The target was the alpha-D-phosphohexomutase alpha/beta/alpha domain-containing protein from an Actinomycetes bacterium.

Target sequence: MIDEQGREISVEQTLLLFLRLIGSNGRRGKLAFPVTVTSEVDRMAKGTGLEIVRTPVSLAELTHYAAKDGVVFAGALGGGYVFPEFLPAYDAVASLCKLLELLAPANEPISQLVSELPVSTLVHRQLPCPWAMKGLVMRVLSERLRNRKLDLTDGIKVFEKRGWAQVLPDPDEPFVHIYAEGKTEADSQALEAELQALVEEIMQTEEAAATT

Starting minibinder sequence: SNEEAERRVEKLKEELVKAVQKGDFERAIEIAEELEEIIEKNYSEETMFKIVNELQKLIFKAKGEYIKANQ

Modelled complex:
């Protein structure tokens, strides 16, 4: 997306912008986001009439949640899919009309609105993981993290004081996704590296056992 | 024909941008409804997403220009 000054707006910034615009209109309701979307959406919804609902990552699941009563927006930031438009029926073509309806009452410059958005430190990496190991990695990881604060909606999301990290198996390719978001970029990188190292350790241990 | 659909999409795209730049959102929504119908009928899903994404960028820019001009 490009603002009125010719500056590029990231897909994530566009998603947060839509949240801000919905909230500015005094609208109440539920916003559906996959579990991999930045925690900034939760902070932005505080003190508003908006409730954040976390979904599995797949587009089919997001569309299912978008059809539920009280859901006024659904958006995604995932494995190459980010849908900053309104998705009540998941029709990309209908999103032009929905975008126009959302923008019509806005009176502030887009560049100003974007400059007021929180800055996410969310990082994402793909880690090679053989098909045969994906299920095993997730089972062992779940056991090792059992005493931690977790969200198991899709993959394993672990919460820490510095932020969160998540492992999500790719449904189509031989890798897993590692997401992390901390209070700073350094925290995000540390969280991502820590979870990646744990997954790699599990794979190495199980690969050695299988070859014996 | 696909050539006719492409010409109409380009014409409607120009009209859409102008409507948004003027703040005429009723007209802009009418144009978008027609664009949505043409695009859905005439293009593959992949091409449809590319065209829709481009149009969203144009709408965004045109709205920004309208706001800037009216401050």
């Amino acid at each position: 997306m490009i603002d009125e000054q010719g500056r590029e707006i990231s897909v994530e910034q566009t998603l947060l912008l839509f949240l801000r615009l919905i909230g500015s209109n005094g609208r109440r309701g539920k916003l559906a986001f996959p579990v991999t979307v930045t925690s900034e959406v939760d902070r932005m919804a505080k003190g508003t009439g908006l409730e954040i609902v976390r979904t599995p990552v797949s587009l089919a699941e997001l569309t299912h949640y978008a059809a539920k009563d009280g859901v006024v927006f659904a958006g995604a930031l995932g494995g190459g899919y980010v849908f900053p438009e309104f998705l009540p029926a998941y029709d990309a073509v209908a999103s032009l009309c929905k975008l126009l309806e959302l923008l019509a009452p806005a009176n502030e410059p887009i560049s100003q609105l974007v400059s007021e958005l929180p800055v996410s430190t969310l990082v994402h990496r793909q880690l090679p993981c053989p098909w045969a190991m994906k299920g095993l990695v997730m089972r062992v990881l779940s056991e090792r993290l059992r005493n931690r604060k977790l969200d198991l909606t899709d993959g394993i999301k672990v919460f820490e004081k510095r932020g969160w990290a998540q492992v999500l198996p790719d449904p189509d390719e031989p890798f897993v996704h590692i997401y992390a978001e901390g209070k700073t970029e350094a925290d995000s990188q540390a969280l991502e590296a820590e979870l990646q190292a744990l997954v790699e350790e599990i794979m190495q241990t199980e690969e050695a056992a299988a070859t014996t | 024909s696909n050539e006719e659909a492409e010409r109409r999409v380009e014409k409607l795209k120009e009209e859409l941008v102008k409507a948004v730049q003027k703040g005429d959102f009723e007209r802009a929504i009418e144009i978008a409804e027609e664009l949505e119908e043409i695009i859905e009928k005439n293009y593959s899903e992949e091409t449809m997403f590319k065209i829709v994404n481009e149009l969203q960028k144009l709408i965004f820019k045109a709205k920004g220009e309208y706001i800037k001009a009216n401050q």

All structures and outcomes here came from computed predictions of the interface, and none was measured.

Entry for K57->L/K63->Y in the binder's helix 3. Predicted outcome: a large loss of affinity relative to the start. K63 had hydrogen-bonded to the backbone of target L103, A104 and A106, whereas Y63 lay against target L100, L103 and I110. Position 57 traded target M1 for I2, and the binder shifted, taking its A28 and I29 off target L100. The two mutations' effects could not be separated, and the starting design remained the current lead.

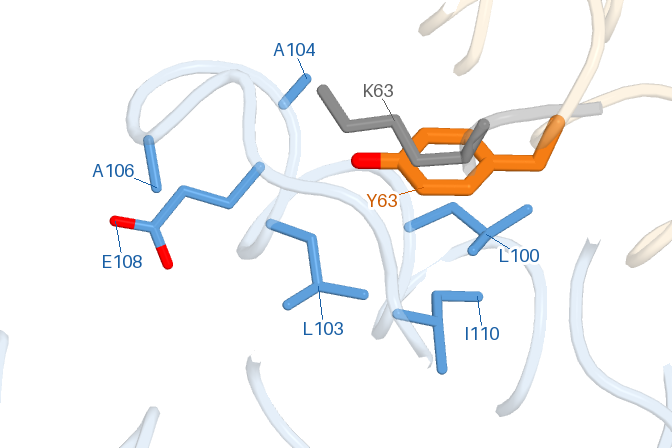
Binder K63->Y, with the old side chain in gray, the new one in orange and target residues, including L100, L103 and I110, in blue. The close-ups each come from a single predicted structure, whose polar contacts are dashed; only those that persist from model to model count as bonds in the text.

For E36->Q in helix 2, the predicted binding outlook was negative. E36 had touched target V93, A94, L96 and C97, hydrogen-bonding to the backbone of the last two. Q36 kept only V93. A carboxylate probably suited the backbone NH groups near the start of this target helix better than a neutral amide did, and E36 stayed.

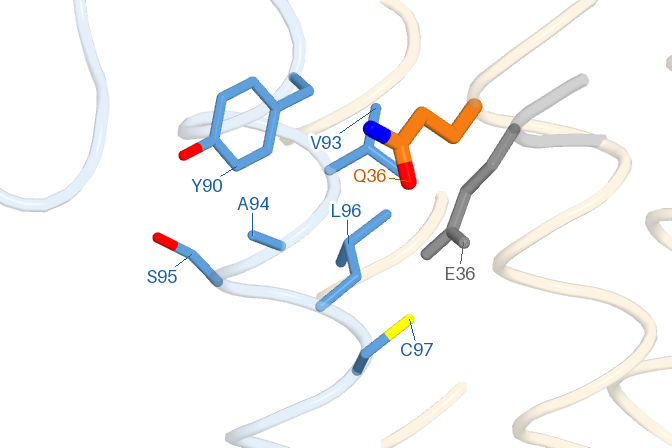
Binder E36->Q beside target V93, A94, L96 and C97.

As I read the prediction, Q56->M in helix 3 was a loss for binding. The side chain left target M1 for F18 and S95 while staying against L99. Binder F25 also reached target L103, and binder E40 reached target V93. The added contacts did not pay off, which suggested that a polar amide near target M1 was the better fit. Q56 was retained.

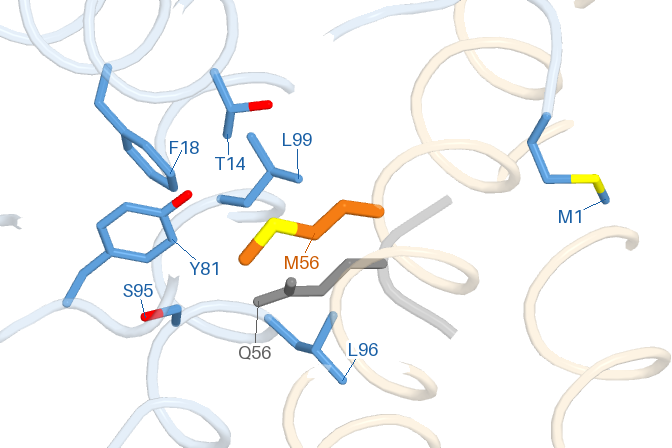
Binder Q56->M among target M1, F18, S95 and L99.

V52->A/K63->H in the binder was predicted to strengthen binding, and this design became the current lead. The smaller A52 kept target V93 and exchanged L96 for A92. H63 rested on target L103 without the lysine's backbone hydrogen bonds. Along helix 2, F25 moved from target L100 to L103 and I29 gained target E101, while E36 left target L96 and approached the like-charged D91. The helices may have settled more comfortably, but neither mutation could be credited alone.

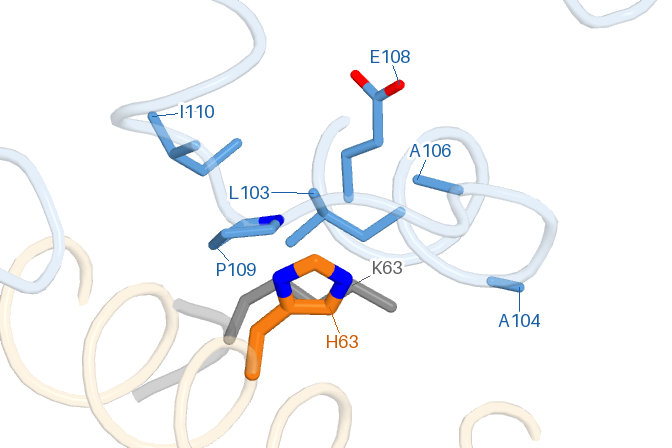
Binder K63->H near target L103, A104, A106 and E108.

The entry for E33->A in helix 2 showed essentially no change in predicted affinity. Both glutamate and alanine only grazed target C97, so shortening the side chain apparently cost little. The mutation was not carried forward.

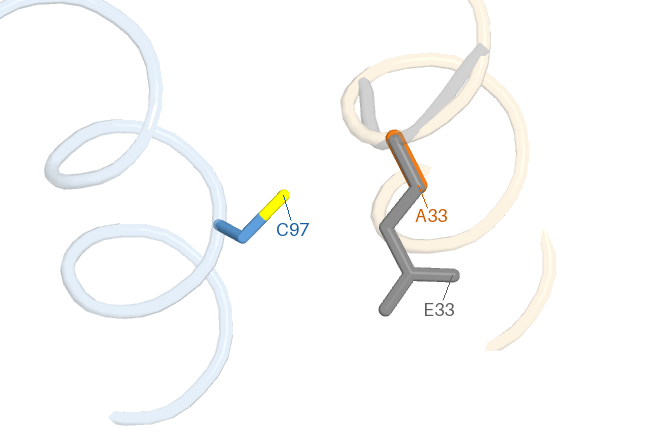
Binder E33->A next to target C97.

With K57->L alone, the computed binding outlook was roughly neutral. Leucine lay against target I2, as lysine did in the current lead. New contacts from binder F60 to target I2 and E4, and from binder K61 to E4, brought no clear benefit, so K57 stayed. This pointed toward Y63 as the trouble in the first design, although the background differed.

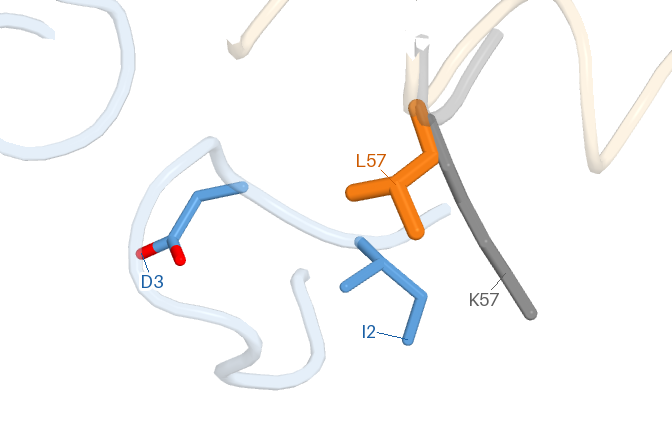
Binder K57->L alongside target I2 and D3.

By my reading, S44->D was a non-event for modelled binding. Neither residue made a lasting target contact from this binder loop, so the added charge probably had little to act on. The current lead stood.

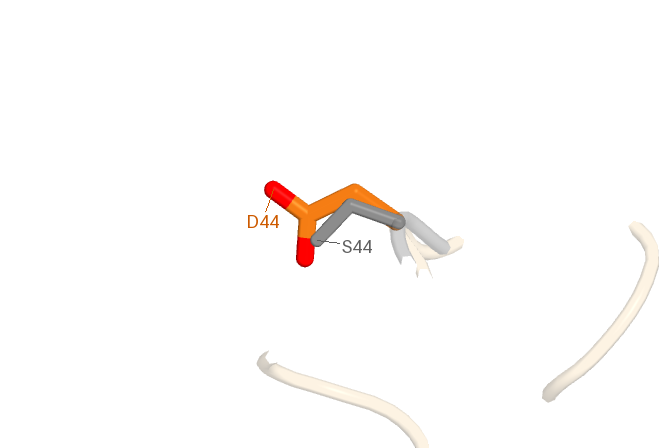
Binder S44->D, with no target residue near enough to be drawn.

A28->L/I59->V in the binder was predicted to weaken binding severely. A28 in helix 2 and I59 in helix 3 had both met target L100, with I59 also covering target L96. The mutant could not be placed reliably on the target, leaving no new contacts to interpret. Enlarging one side chain while shortening the other might have spoiled a close hydrophobic fit. Both mutations were dropped.

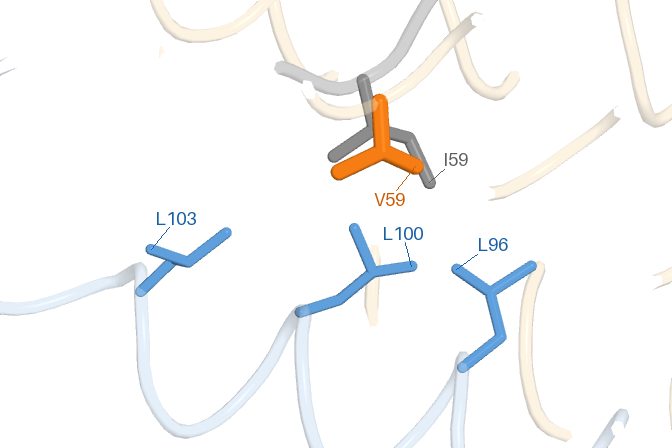
Binder I59->V with target L96, L100 and L103.

Entry for Q56->L. Predicted outcome: loss of affinity. In the current lead, Q56 touched target M1 and hydrogen-bonded to the backbone of target I2. Leucine, whose side chain cannot make that bond, lay against target L96 instead. Although binder F60 picked up target I2 and E4, a nonpolar residue again seemed a poor substitute for the amide, and Q56 stayed.

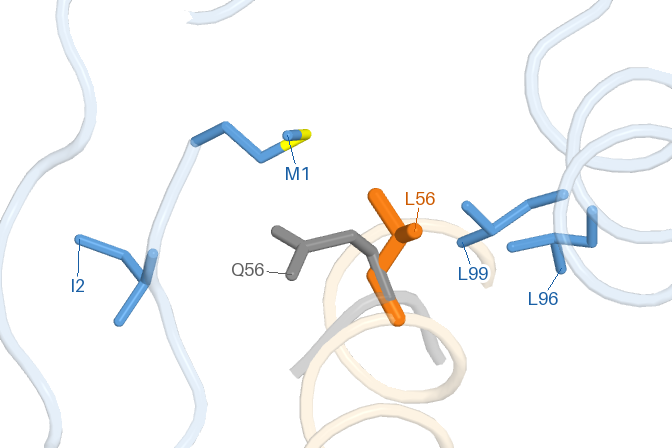
Binder Q56->L among target M1, I2, L96 and L99.

For H63->W, the modelled binding outlook was strongly negative. Histidine had contacted target L103, while tryptophan spread across L100, L103 and I110, as tyrosine had. Once more the binder shifted, and its A28 and I29 lost target L100. A large aromatic ring here probably competed with helix 2 for that leucine. H63 was kept.

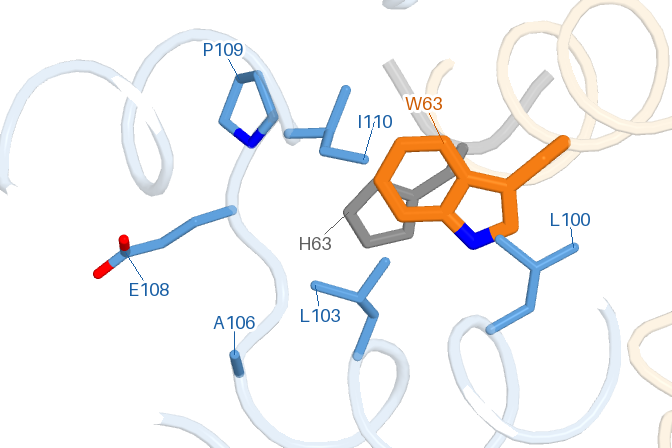
Binder H63->W near target L100, L103, E108 and I110.

As I saw it, F60->Y in helix 3 was a predicted loss for binding. The ring kept target M1, D3, L99 and I110, gave up L103 and gained I2 and E4. Meanwhile, binder Q56 lost its hydrogen bond to the target I2 backbone. Accommodating the extra hydroxyl may have disturbed that neighboring bond, and the mutation was set aside.

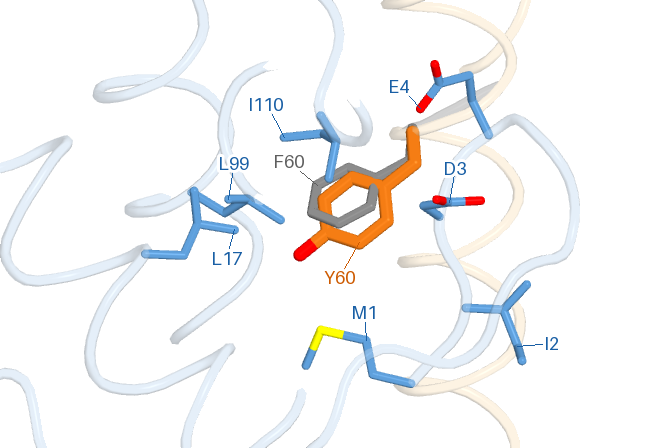
Binder F60->Y beside target M1, I2, D3, E4, L99 and I110.

V20->I/L55->F in the binder was expected to leave binding about as it was. From helix 1, I20 reached target L100, which valine had only brushed, while F55 in helix 3 sat on target L96 as leucine had. Binder E33 and E36 regained target C97, with E36 bonding to its backbone and moving clear of target D91. These favorable-looking contacts did not explain the flat result. Neither mutation was adopted.

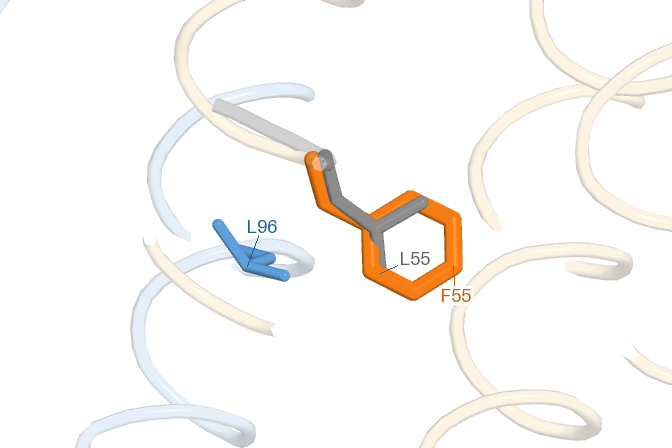
Binder L55->F next to target L96.

The entry for F25->Y in helix 2 showed a predicted gain of affinity. Tyrosine kept target L103 and A104 and added L100. Binder H63 also gained target A106 and a hydrogen bond to the backbone of target E108. Fuller coverage of the hydrophobic patch and better seating against the adjoining loop plausibly both helped. With Y25 joining A52 and H63, this design became the current lead.

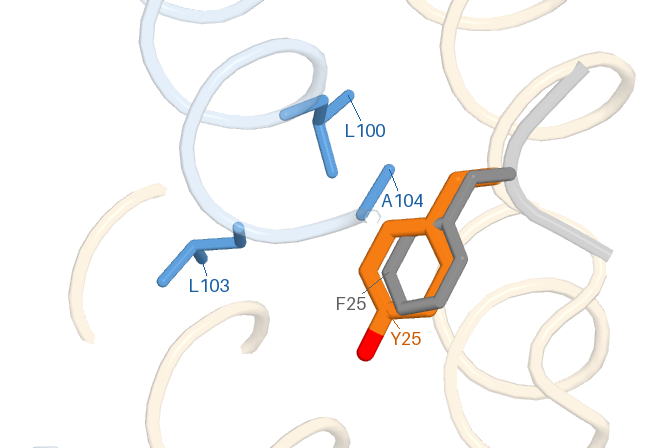
Binder F25->Y with target L100, L103 and A104.

For F60->A, the computed binding outlook was positive. Phenylalanine had contacted target M1, L99, L103 and I110, whereas alanine touched only D3. Binder Q56 gained target L96 and kept its backbone bond, while binder F49 and H63 lost target A92 and A106, respectively. The contacts alone did not explain the gain, though removing the ring may have eased crowding around Q56, consistent with the larger tyrosine faring worse. A60 was carried into the current lead.

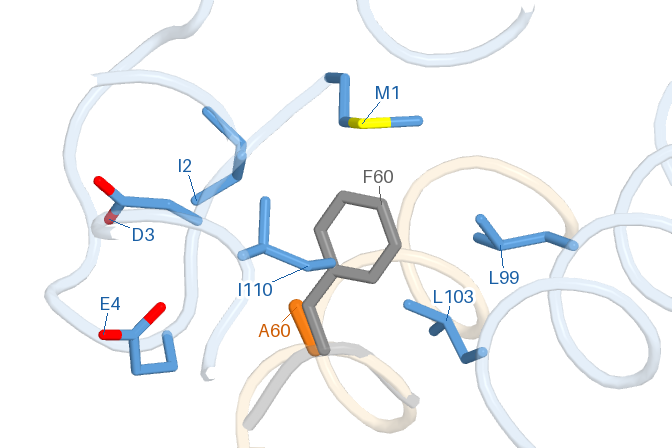
Binder F60->A among target M1, D3, L99, L103 and I110.

My reading of Q56->D was a large predicted loss for binding. Glutamine had met target M1 and L96 and bonded to the I2 backbone, but aspartate only skimmed I2, L96 and L99. It was probably too short to make the bond, and its charge ill suited to those nonpolar neighbors. Binder H63 regained target A106, which did not compensate, and Q56 stayed.

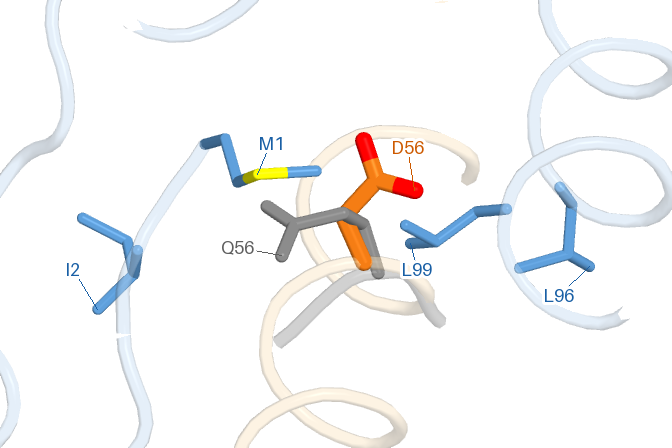
Binder Q56->D near target M1, I2, L96 and L99.

The best design overall carried F25->Y/V52->A/F60->A/K63->H. Its interface was modelled with confidence, and it was predicted to bind far better than the start.

Final sequence: SNEEAERRVEKLKEELVKAVQKGDYERAIEIAEELEEIIEKNYSEETMFKIANELQKLIAKAHGEYIKANQ

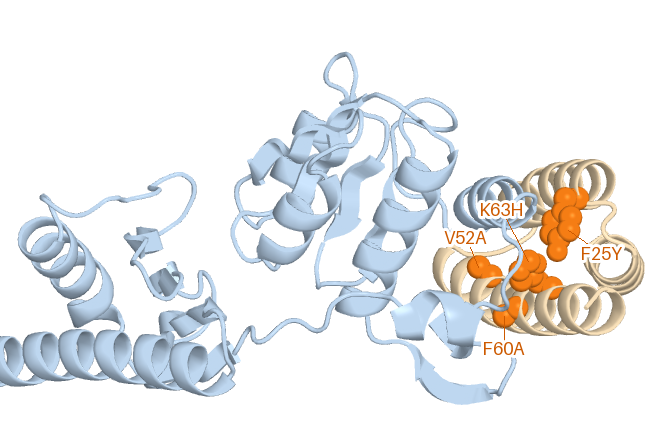
The final complex, with the target in pale blue, the binder in pale orange and the side chains of F25->Y/V52->A/F60->A/K63->H as orange spheres.

The predictions favored a closely fitted, mostly nonpolar face from binder helices 2 and 3 along the target helix spanning A92 to A104. Binder Y25, A28, I29 and I59 surrounded target L100, binder L55 and I59 covered target L96, and binder M48 and A52 met target V93. Flanking this face, they favored polar side chains able to reach the target's backbone: glutamine at 56 for I2 and histidine at 63 for E108, although histidine was introduced only together with A52. Alanine was preferred to an aromatic ring at 60. Glutamate beat glutamine at 36 in the starting design, though both E36 and E40 ended up near the negative charge of target D91.

The predictions argued against large aromatics at binder position 63, tyrosine at 60, nonpolar or short acidic replacements for Q56, and the A28->L/I59->V pair. Extra contacts did not reliably improve predicted binding, and added bulk fared poorly where it displaced helix 2 from target L100 or cost Q56 its backbone hydrogen bond.